# Shaping a minibinder against a CinA C-terminal domain

The target is a bacterial CinA C-terminal domain-containing protein.

Target sequence: MNENVYALAKKLGDLCLEKKITLAVAESCTGGMLSACLTEVPGSSKWFQGGVVAYSNFLKENLLNVSAAVLKNHGAVSEETAKAMVKGVLEKTRATVALSITGVAGPGGGSKEKPVGTVCFAIATEAGLLESHTQHFLSGREAIRHHSVVFAIMDLIRIIQLH

Starting binder sequence: QSGESVFLDFMLLIVEVKNPEELLEVAEKILEDLKNEDIRKEISPDDLEELAQIIRFFFVQLSKKSDGDPEFEEEFEELEEEFYEIIVEKQ

The two are predicted to dock like this:
């Protein structure tokens, strides 16, 4: 694991322990990379409940209760789908904070509207917060997945620090 | 890298901010540090672009909480231009 990512994951974990936060994630394009980075931190079982890798639309529907309508109307890579994924994982895990990632890592699968490097994120909390955003990474598949993990951890730290 | 990196140091400064004013101060500090060639050479154009995107993300999210003050938006745009000038120069 990259030393920068490990340091960020460790800071996130320390904040979770301090604020008595439990965390869950829903991943698609990152394929479990975020969960792997978080679990490299010793003692992560105290604050990280787990991750769901919903790599297909079928699994987004069946594991995370993402509606067929959301997937049909907005596609798998959309803030609408990211918000549905994060609500699903928060409900299923009963974590206090959750984050979801869905995007186009490439080299194929992009469109004019959602080119390769389009990645949507969402955060939800048990208190009712629901936020989403879209980032556009301009590198290859490996870099897009890595940047997604970095952004996810930074976004979680931001939310937890402000909470 | 074999320890703390310039990129990580900048990221750790960013995560401590709590409002748009503090973010702008951190961004200015980072740009000032990048005038030092010893610091600038330790960070790649790709990492600088990621840093700029993270700073923009934080600014947008923190500004939602403070109703998006137009004066801060103008200042941010100027700082963002400076970041991308450095990125272009390093490529």
């Amino acid at each position: 694991m990259n030393e920068n990512v490990y340091a960020l994951a460790k800071k996130l974990g320390d904040l979770c322990l301090e604020k008595k936060i439990t965390l869950a994630v829903a991943e698609s394009c990152t394929g479990g990379m975020l969960s792997a980075c978080l679990t490299e931190v010793p003692g992560s079982s105290k604050w990280f409940q787990g991750g769901v890798v919903a790599y297909s639309n079928f699994l987004k529907e069946n594991l995370l209760n993402v509606s067929a309508a959301v997937l049909k109307n907005h596609g798998a890579v959309s803030e609408e789908t990211a918000k549905a994924m994060v609500k699903g994982v928060l409900e299923k895990t009963r974590a206090t904070v959750a984050l979801s990632i869905t995007g186009v890592a490439g080299p194929g699968g992009g469109s004019k509207e959602k080119p390769v490097g389009t990645v949507c994120f969402a955060i939800a909390t048990e208190a009712g917060l629901l936020e989403s955003h879209t980032q556009h990474f301009l590198s290859g598949r490996e870099a897009i997945r890595h940047h997604s993990v970095v952004f996810a951890i930074m976004d979680l730290i931001r939310i937890i620090q402000l909470h | 890298q074999s320890g703390e990196s310039v990129f990580l140091d900048f990221m750790l400064l960013i995560v401590e901010v709590k409002n748009p004013e503090e973010l702008l101060e951190v961004a200015e500090k980072i740009l000032e540090d990048l005038k030092n060639e010893d610091i600038r050479k330790e960070i790649s154009p790709d990492d600088l672009e990621e840093l700029a995107q993270i700073i923009r993300f934080f600014f947008v999210q923190l500004s939602k909480k403070s109703d998006g003050d137009p004066e801060f938006e103008e200042e941010f745009e100027e700082l963002e231009e400076e970041f991308y000038e450095i990125i272009v120069e390093k490529q």

Every structure and every effect on binding here is a computed prediction, not a measurement.

## The surface around target Phe151 and Asp155

The first step makes three swaps in the binder's fourth helix: arginine in place of Glu50, glutamate in place of Gln53 and valine in place of Phe57. In the starting design, the first parent, Glu50 hydrogen-bonds to target His147, Gln53 bonds to the backbone of target His136, and Phe57 lies against target His133, Phe151 and Asp155. Carrying these swaps, the modelled complex appears far less stable than the parent. No reliable pose emerges, so the loss cannot be traced to any one swap, and all are dropped.

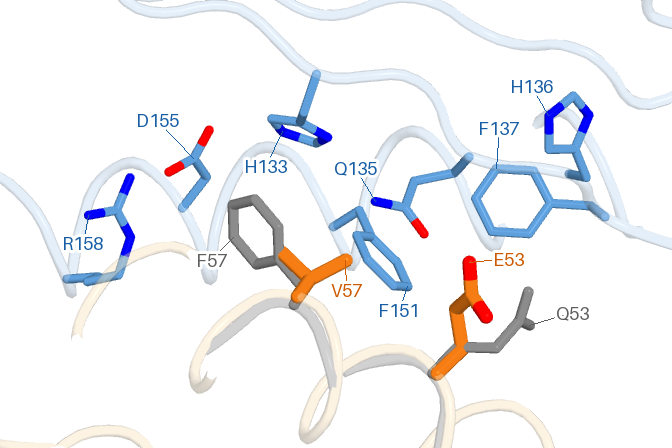
Valine in place of Phe57 and glutamate in place of Gln53 are laid onto the parent's pose, with old side chains gray, new ones orange and target residues, including His133, Phe151 and Asp155, blue. In every panel, a dashed line is a polar contact in that particular model; the discussion ignores those that don't recur across predictions.

The next step puts histidine in place of Gln1, serine in place of Leu8 and glutamine in place of Phe57. Binder Gln1 only grazes target Glu3, binder Leu8 rests on target Asn4, Ala7 and Leu8, and Phe57 covers the patch around target Phe151. In models of the complex, this variant binds far less favorably than the parent, which stays. The binder shifts, and Ser8 and Gln57 make only glancing contacts. Replacing two hydrophobic side chains with smaller polar ones probably loosens both contact helices.

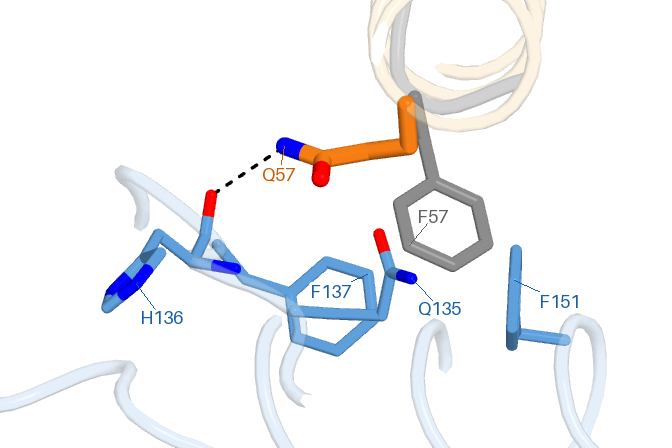
Glutamine in place of Phe57 is shown near target Gln135, His136, Phe137 and Phe151, with the parent laid onto the variant's pose.

Glutamate in place of Phe57 then comes alone, replacing the ring that meets target His133, Phe151 and Asp155. This swap is expected to lower affinity sharply and is discarded. In a shifted pose, Glu57 lies against target Gln135, Phe137 and Phe151, and binder Glu16 loses its salt bridge to target Lys11. Lost ring packing and repulsion from target Asp155 are both plausible causes.

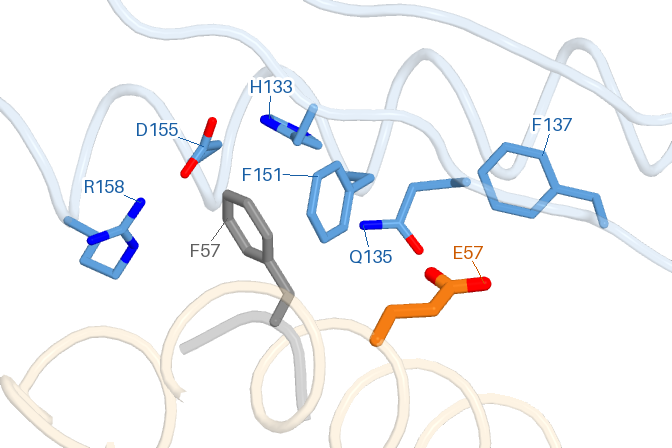
Glutamate in place of Phe57 is shown with target His133, Gln135, Phe137, Phe151 and Asp155.

Next come histidine in place of Glu16, phenylalanine in place of Ile54 and lysine in place of Phe58. Glu16 pairs with target Lys11 and hydrogen-bonds to target Gln161, Ile54 touches target Phe151, and Phe58 covers target Met154 and Arg158. With these swaps, the predicted complex appears far less stable, and the parent stands. The pose is too uncertain to read, though crowding at position 54 or a positive charge beside target Arg158 could be responsible.

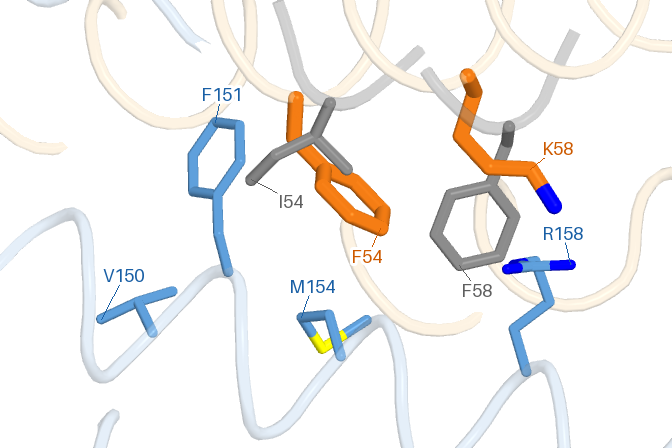
Phenylalanine in place of Ile54 and lysine in place of Phe58 are shown with target Val150, Phe151, Met154 and Arg158.

In the binder's first helix, leucine in place of Val15 accompanies isoleucine in place of Glu16. Val15 sits against target Lys11, Met154 and Ile157, beside Glu16's links to target Lys11 and Gln161. The modelled variant binds about as favorably as the parent and is not adopted. Leu15 keeps the same neighbors and adds a backbone hydrogen bond to target Gln161, while Ile16 makes no lasting contact. The salt bridge seems dispensable, at least alongside Leu15.

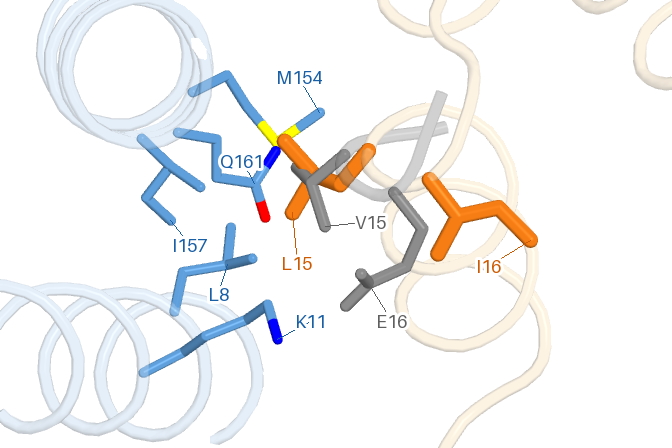
Leucine in place of Val15 and isoleucine in place of Glu16 are shown with target Lys11, Met154, Ile157 and Gln161.

Histidine in place of Phe57 changes the ring facing target His133, Phe151 and Asp155. The swap is expected to raise affinity, and the variant becomes the parent. His57 retains those partners and adds a hydrogen bond to target Asp155. Imidazole probably suits this partly aromatic, partly acidic patch because it offers both a flat face and a hydrogen-bond donor.

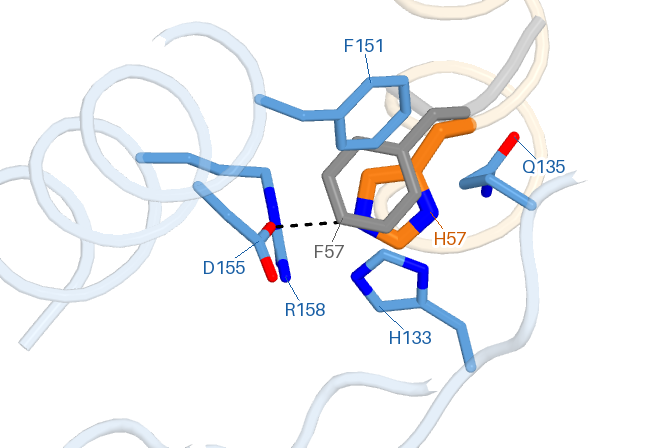
Histidine in place of Phe57 is shown with target His133, Phe151 and Asp155.

## Around target Met154 and Arg158

The following step brings isoleucine in place of Leu31 and arginine in place of Lys65. Leu31, in the binder's second helix, has no consistent target contact, and Lys65 just brushes target His163. Carrying both, the computed complex appears about as stable as the parent, which is retained. Ile31 remains out of contact. Arg65 forms a salt bridge with target Glu131 and a hydrogen bond to target His163, but its approach to the positive target Arg158 may cancel the benefit.

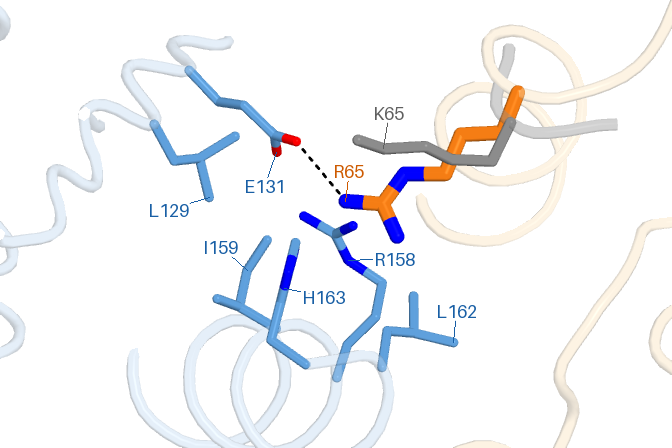
Arginine in place of Lys65 is shown with target Glu131, Arg158, Leu162 and His163.

The binder then receives tryptophan in place of Leu8, serine in place of Leu12 and isoleucine in place of Phe58. Binder Leu8 meets target Asn4, Ala7 and Leu8, Leu12 skims target Leu8 and Lys11, and Phe58 spans target Met154 and Arg158. In the models, this variant binds far less favorably than the parent and is set aside. Trp8 keeps only target Ala7, Ile58 keeps only target Arg158, and Ser12 has no regular partner. Binder Ile14 also leaves target Met154, suggesting a broad loss of hydrophobic packing.

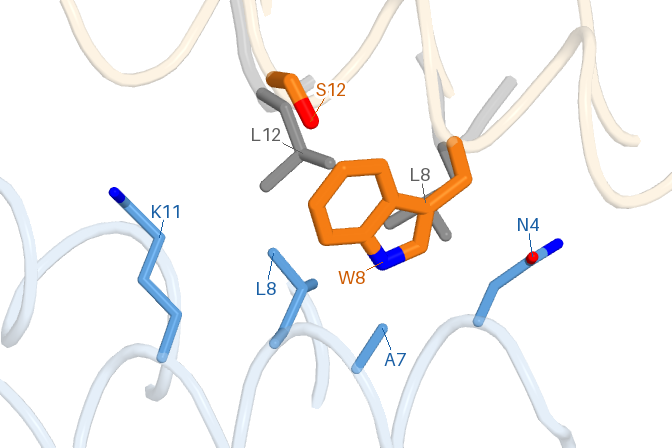
Tryptophan in place of binder Leu8 and serine in place of Leu12 are shown with target Asn4, Ala7, Leu8 and Lys11.

Serine in place of Val15 comes with glutamine in place of Glu49. Val15 contacts target Lys11, Met154 and Ile157, whereas Glu49 scarcely reaches target Leu138. The pair is expected to raise affinity and passes into the parent. Ser15 keeps valine's neighbors and bonds through its backbone to target Gln161, while Gln49 stays peripheral. Binder Phe7 and Met11 gain contact with target Val150, although Glu50 loses its bond to target His147. A small resettling of the first helix may explain the gain, but neither swap is tested alone.

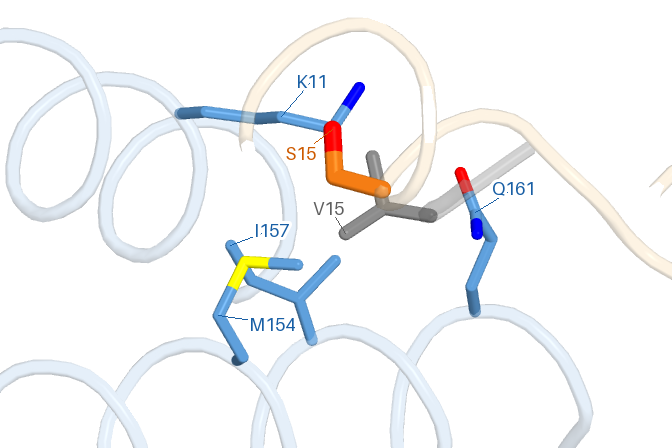
Serine in place of Val15 is shown with target Lys11, Met154, Ile157 and Gln161.

Valine in place of Phe58 alters only the side chain lying across target Met154 and Arg158. With this swap, the modelled complex appears far less stable than the parent, so Phe58 stays. Val58 hardly reaches target Arg158 and no longer covers target Met154. The ring's reach seems to matter, which also fits the earlier variants containing lysine or isoleucine here.

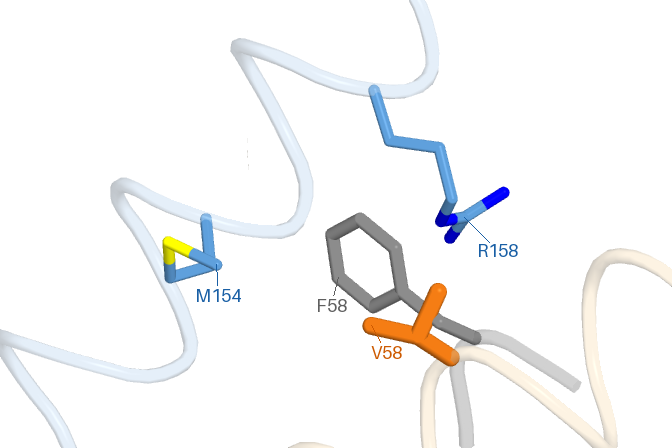
Valine in place of Phe58 is shown with target Met154 and Arg158.

Another step combines valine in place of Ser15, tryptophan in place of His57 and tryptophan in place of Lys65. Ser15 adjoins target Lys11, Met154 and Ile157, His57 bonds to target Asp155, and Lys65 grazes target Leu162 and His163. The computed variant binds about as favorably as the parent, which remains unchanged. Val15 trades target Lys11 for target Leu8. Trp57 loses the hydrogen bond but rests on target His133, Phe151 and Arg158, and Trp65 leans on target Leu162. Added packing may compensate for the missing bond.

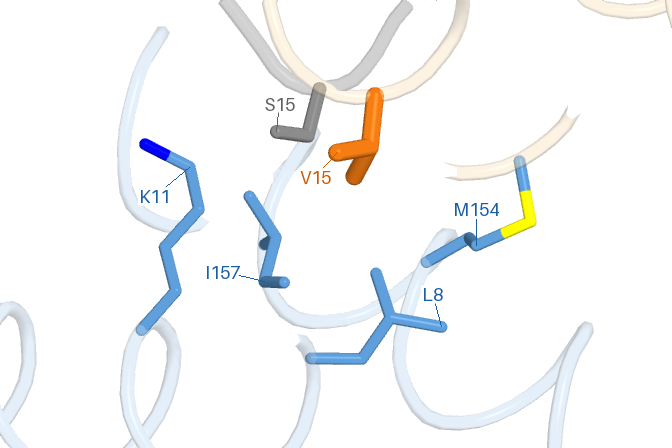
Valine in place of Ser15 is shown with target Leu8, Lys11, Met154 and Ile157.

## Along the target's N-terminal helix

Phenylalanine in place of binder Leu8 enlarges the side chain touching target Asn4, Ala7 and Leu8. It is expected to leave affinity essentially intact and is not carried forward. Phe8 gives up target Ala7 while reaching target Val5, His146 and Val150. The site apparently accommodates either hydrophobic shape, and a wider spread of contacts brings no clear advantage.

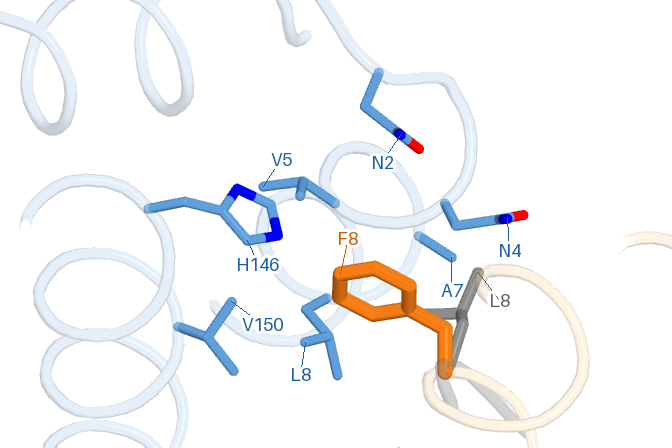
Phenylalanine in place of binder Leu8 is shown with target Asn4, Val5, Leu8, His146 and Val150.

Next are leucine in place of Met11, valine in place of Glu50 and arginine in place of Lys65. Met11 lies on target Leu8, Val150 and Met154, Glu50 rests on target Phe137 and His147, and Lys65 skims target Leu162 and His163. Carrying these swaps, the predicted complex appears more stable, and it becomes the parent. Leu11 keeps target Leu8 and Met154, Val50 keeps glutamate's partners, and Arg65 only brushes target Leu162. Elsewhere, binder Ser5, Val17 and Gln53 gain hydrogen bonds to target Asn4, Gln161 and Gln135, respectively. Valine may provide packing without the cost of partly burying a charge, though the credit cannot be divided among the swaps.

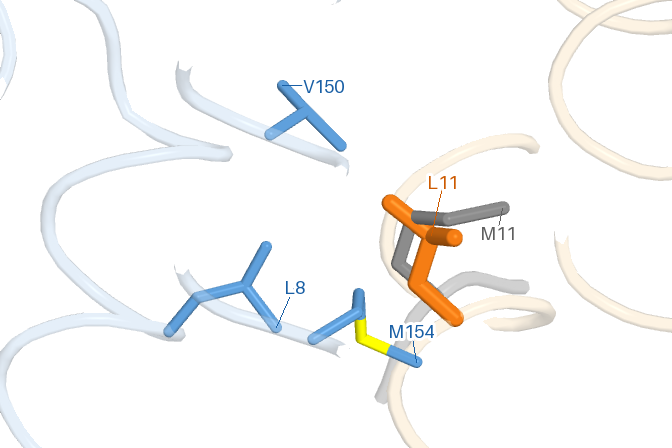
Leucine in place of Met11 is shown with target Leu8, Val150 and Met154.

## The target's strand and neighboring helices

Aspartate in place of Asn36, alanine in place of Gln53 and arginine in place of Gln61 follow. Asn36 has no regular target partner, Gln53 bonds to target Gln135, and Gln61 lies along target Arg158. In models of the complex, the variant binds about as favorably as the parent and is not kept. Asp36 stays out of contact, and Ala53 loses the hydrogen bond. Arg61 pairs with target Glu131 and bonds to the backbone of target Ser132, gains perhaps offset by the lost bond and the like charge of target Arg158.

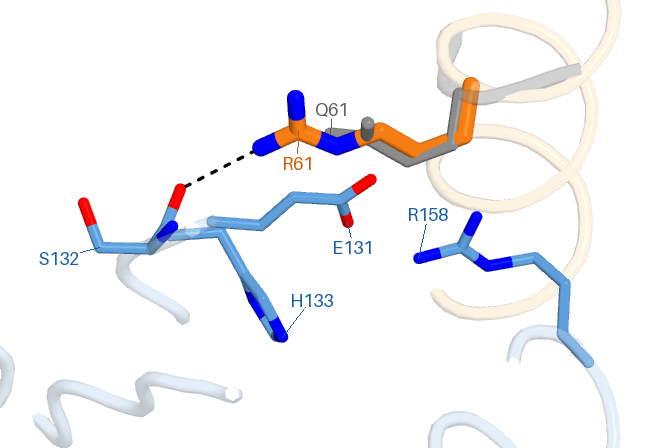
Arginine in place of Gln61 is shown with target Glu131, Ser132, His133 and Arg158.

Leucine in place of Val50 is then paired with leucine in place of His57. Val50 touches target Phe137 and His147, while His57 meets target His133 and Phe151 and bonds to target Asp155. These swaps are expected to lower affinity, so the parent stands. Leu50 trades target Phe137 for target Val150 and Phe151. Leu57 keeps histidine's neighbors but cannot make its hydrogen bond. Losing both ring and donor is a likely cost, although Leu50 may contribute.

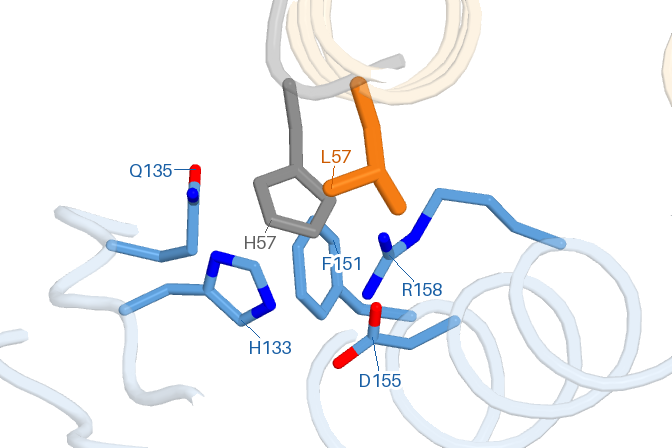
Leucine in place of His57 is shown with target His133, Phe151 and Asp155.

Aspartate in place of Glu16 shortens the acid paired with target Lys11. With this swap, the modelled complex appears about as stable as the parent, which keeps Glu16. Asp16 still forms the salt bridge, probably because the flexible lysine can reach either acid.

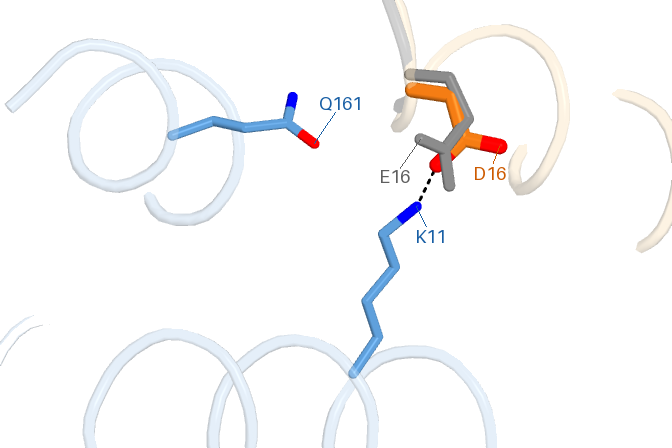
Aspartate in place of Glu16 is shown with target Lys11 and Gln161.

Arginine in place of Ile14 changes a binder side chain resting on target Met154. The computed variant binds less favorably than the parent and is dropped. Arg14 only grazes target Met154, and binder Ser15 loses contact with it too. A long, charged side chain is probably a poor substitute for compact hydrophobic cover over this methionine.

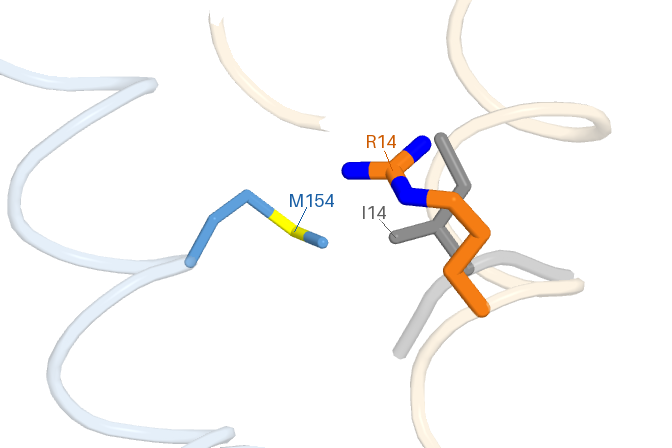
Arginine in place of Ile14 is shown with target Met154.

## The interface as a whole

The best design carries Leu11, Ser15, Gln49, Val50, His57 and Arg65. It is predicted to bind far more favorably than the starting design, through a confidently modelled interface.

Final binder sequence: QSGESVFLDFLLLISEVKNPEELLEVAEKILEDLKNEDIRKEISPDDLQVLAQIIRHFFVQLSKRSDGDPEFEEEFEELEEEFYEIIVEKQ

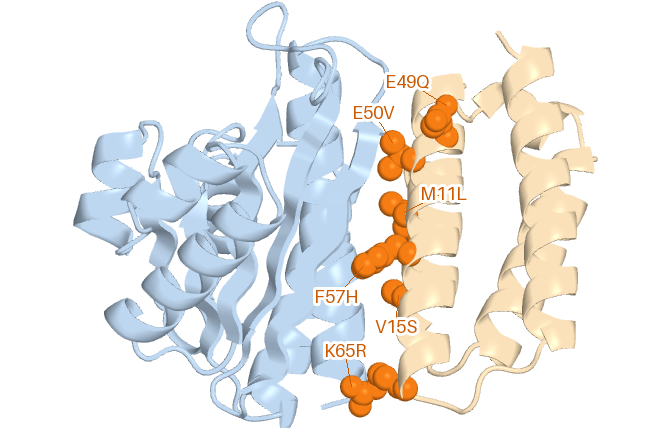
The whole final complex is shown with the target pale blue, the binder pale orange and the side chains that differ from the start as orange spheres.

The predictions favor hydrophobic cover over target Leu8, Val150, Phe151 and Met154, supplied by binder Phe7, Leu8, Leu11 and Ile14 in the first helix and Ile54 and Phe58 in the fourth. Single swaps support a large ring at position 58, a nonpolar side chain at 14, and either leucine or phenylalanine at 8. At position 57 they favor histidine, whose ring lies against target His133 and Phe151 while hydrogen-bonding to target Asp155. Leu11, Ser15, Gln49, Val50 and Arg65 are favored only as parts of combined steps.

The models are more permissive at the edges. Either acid at binder position 16 pairs with target Lys11, and variants whose arginines reach target Glu131 beside target Arg158 show no net gain. The predictions argue against an acid at binder position 57, a small side chain at 58, arginine at 14, and combinations that strip hydrophobic packing from both helices.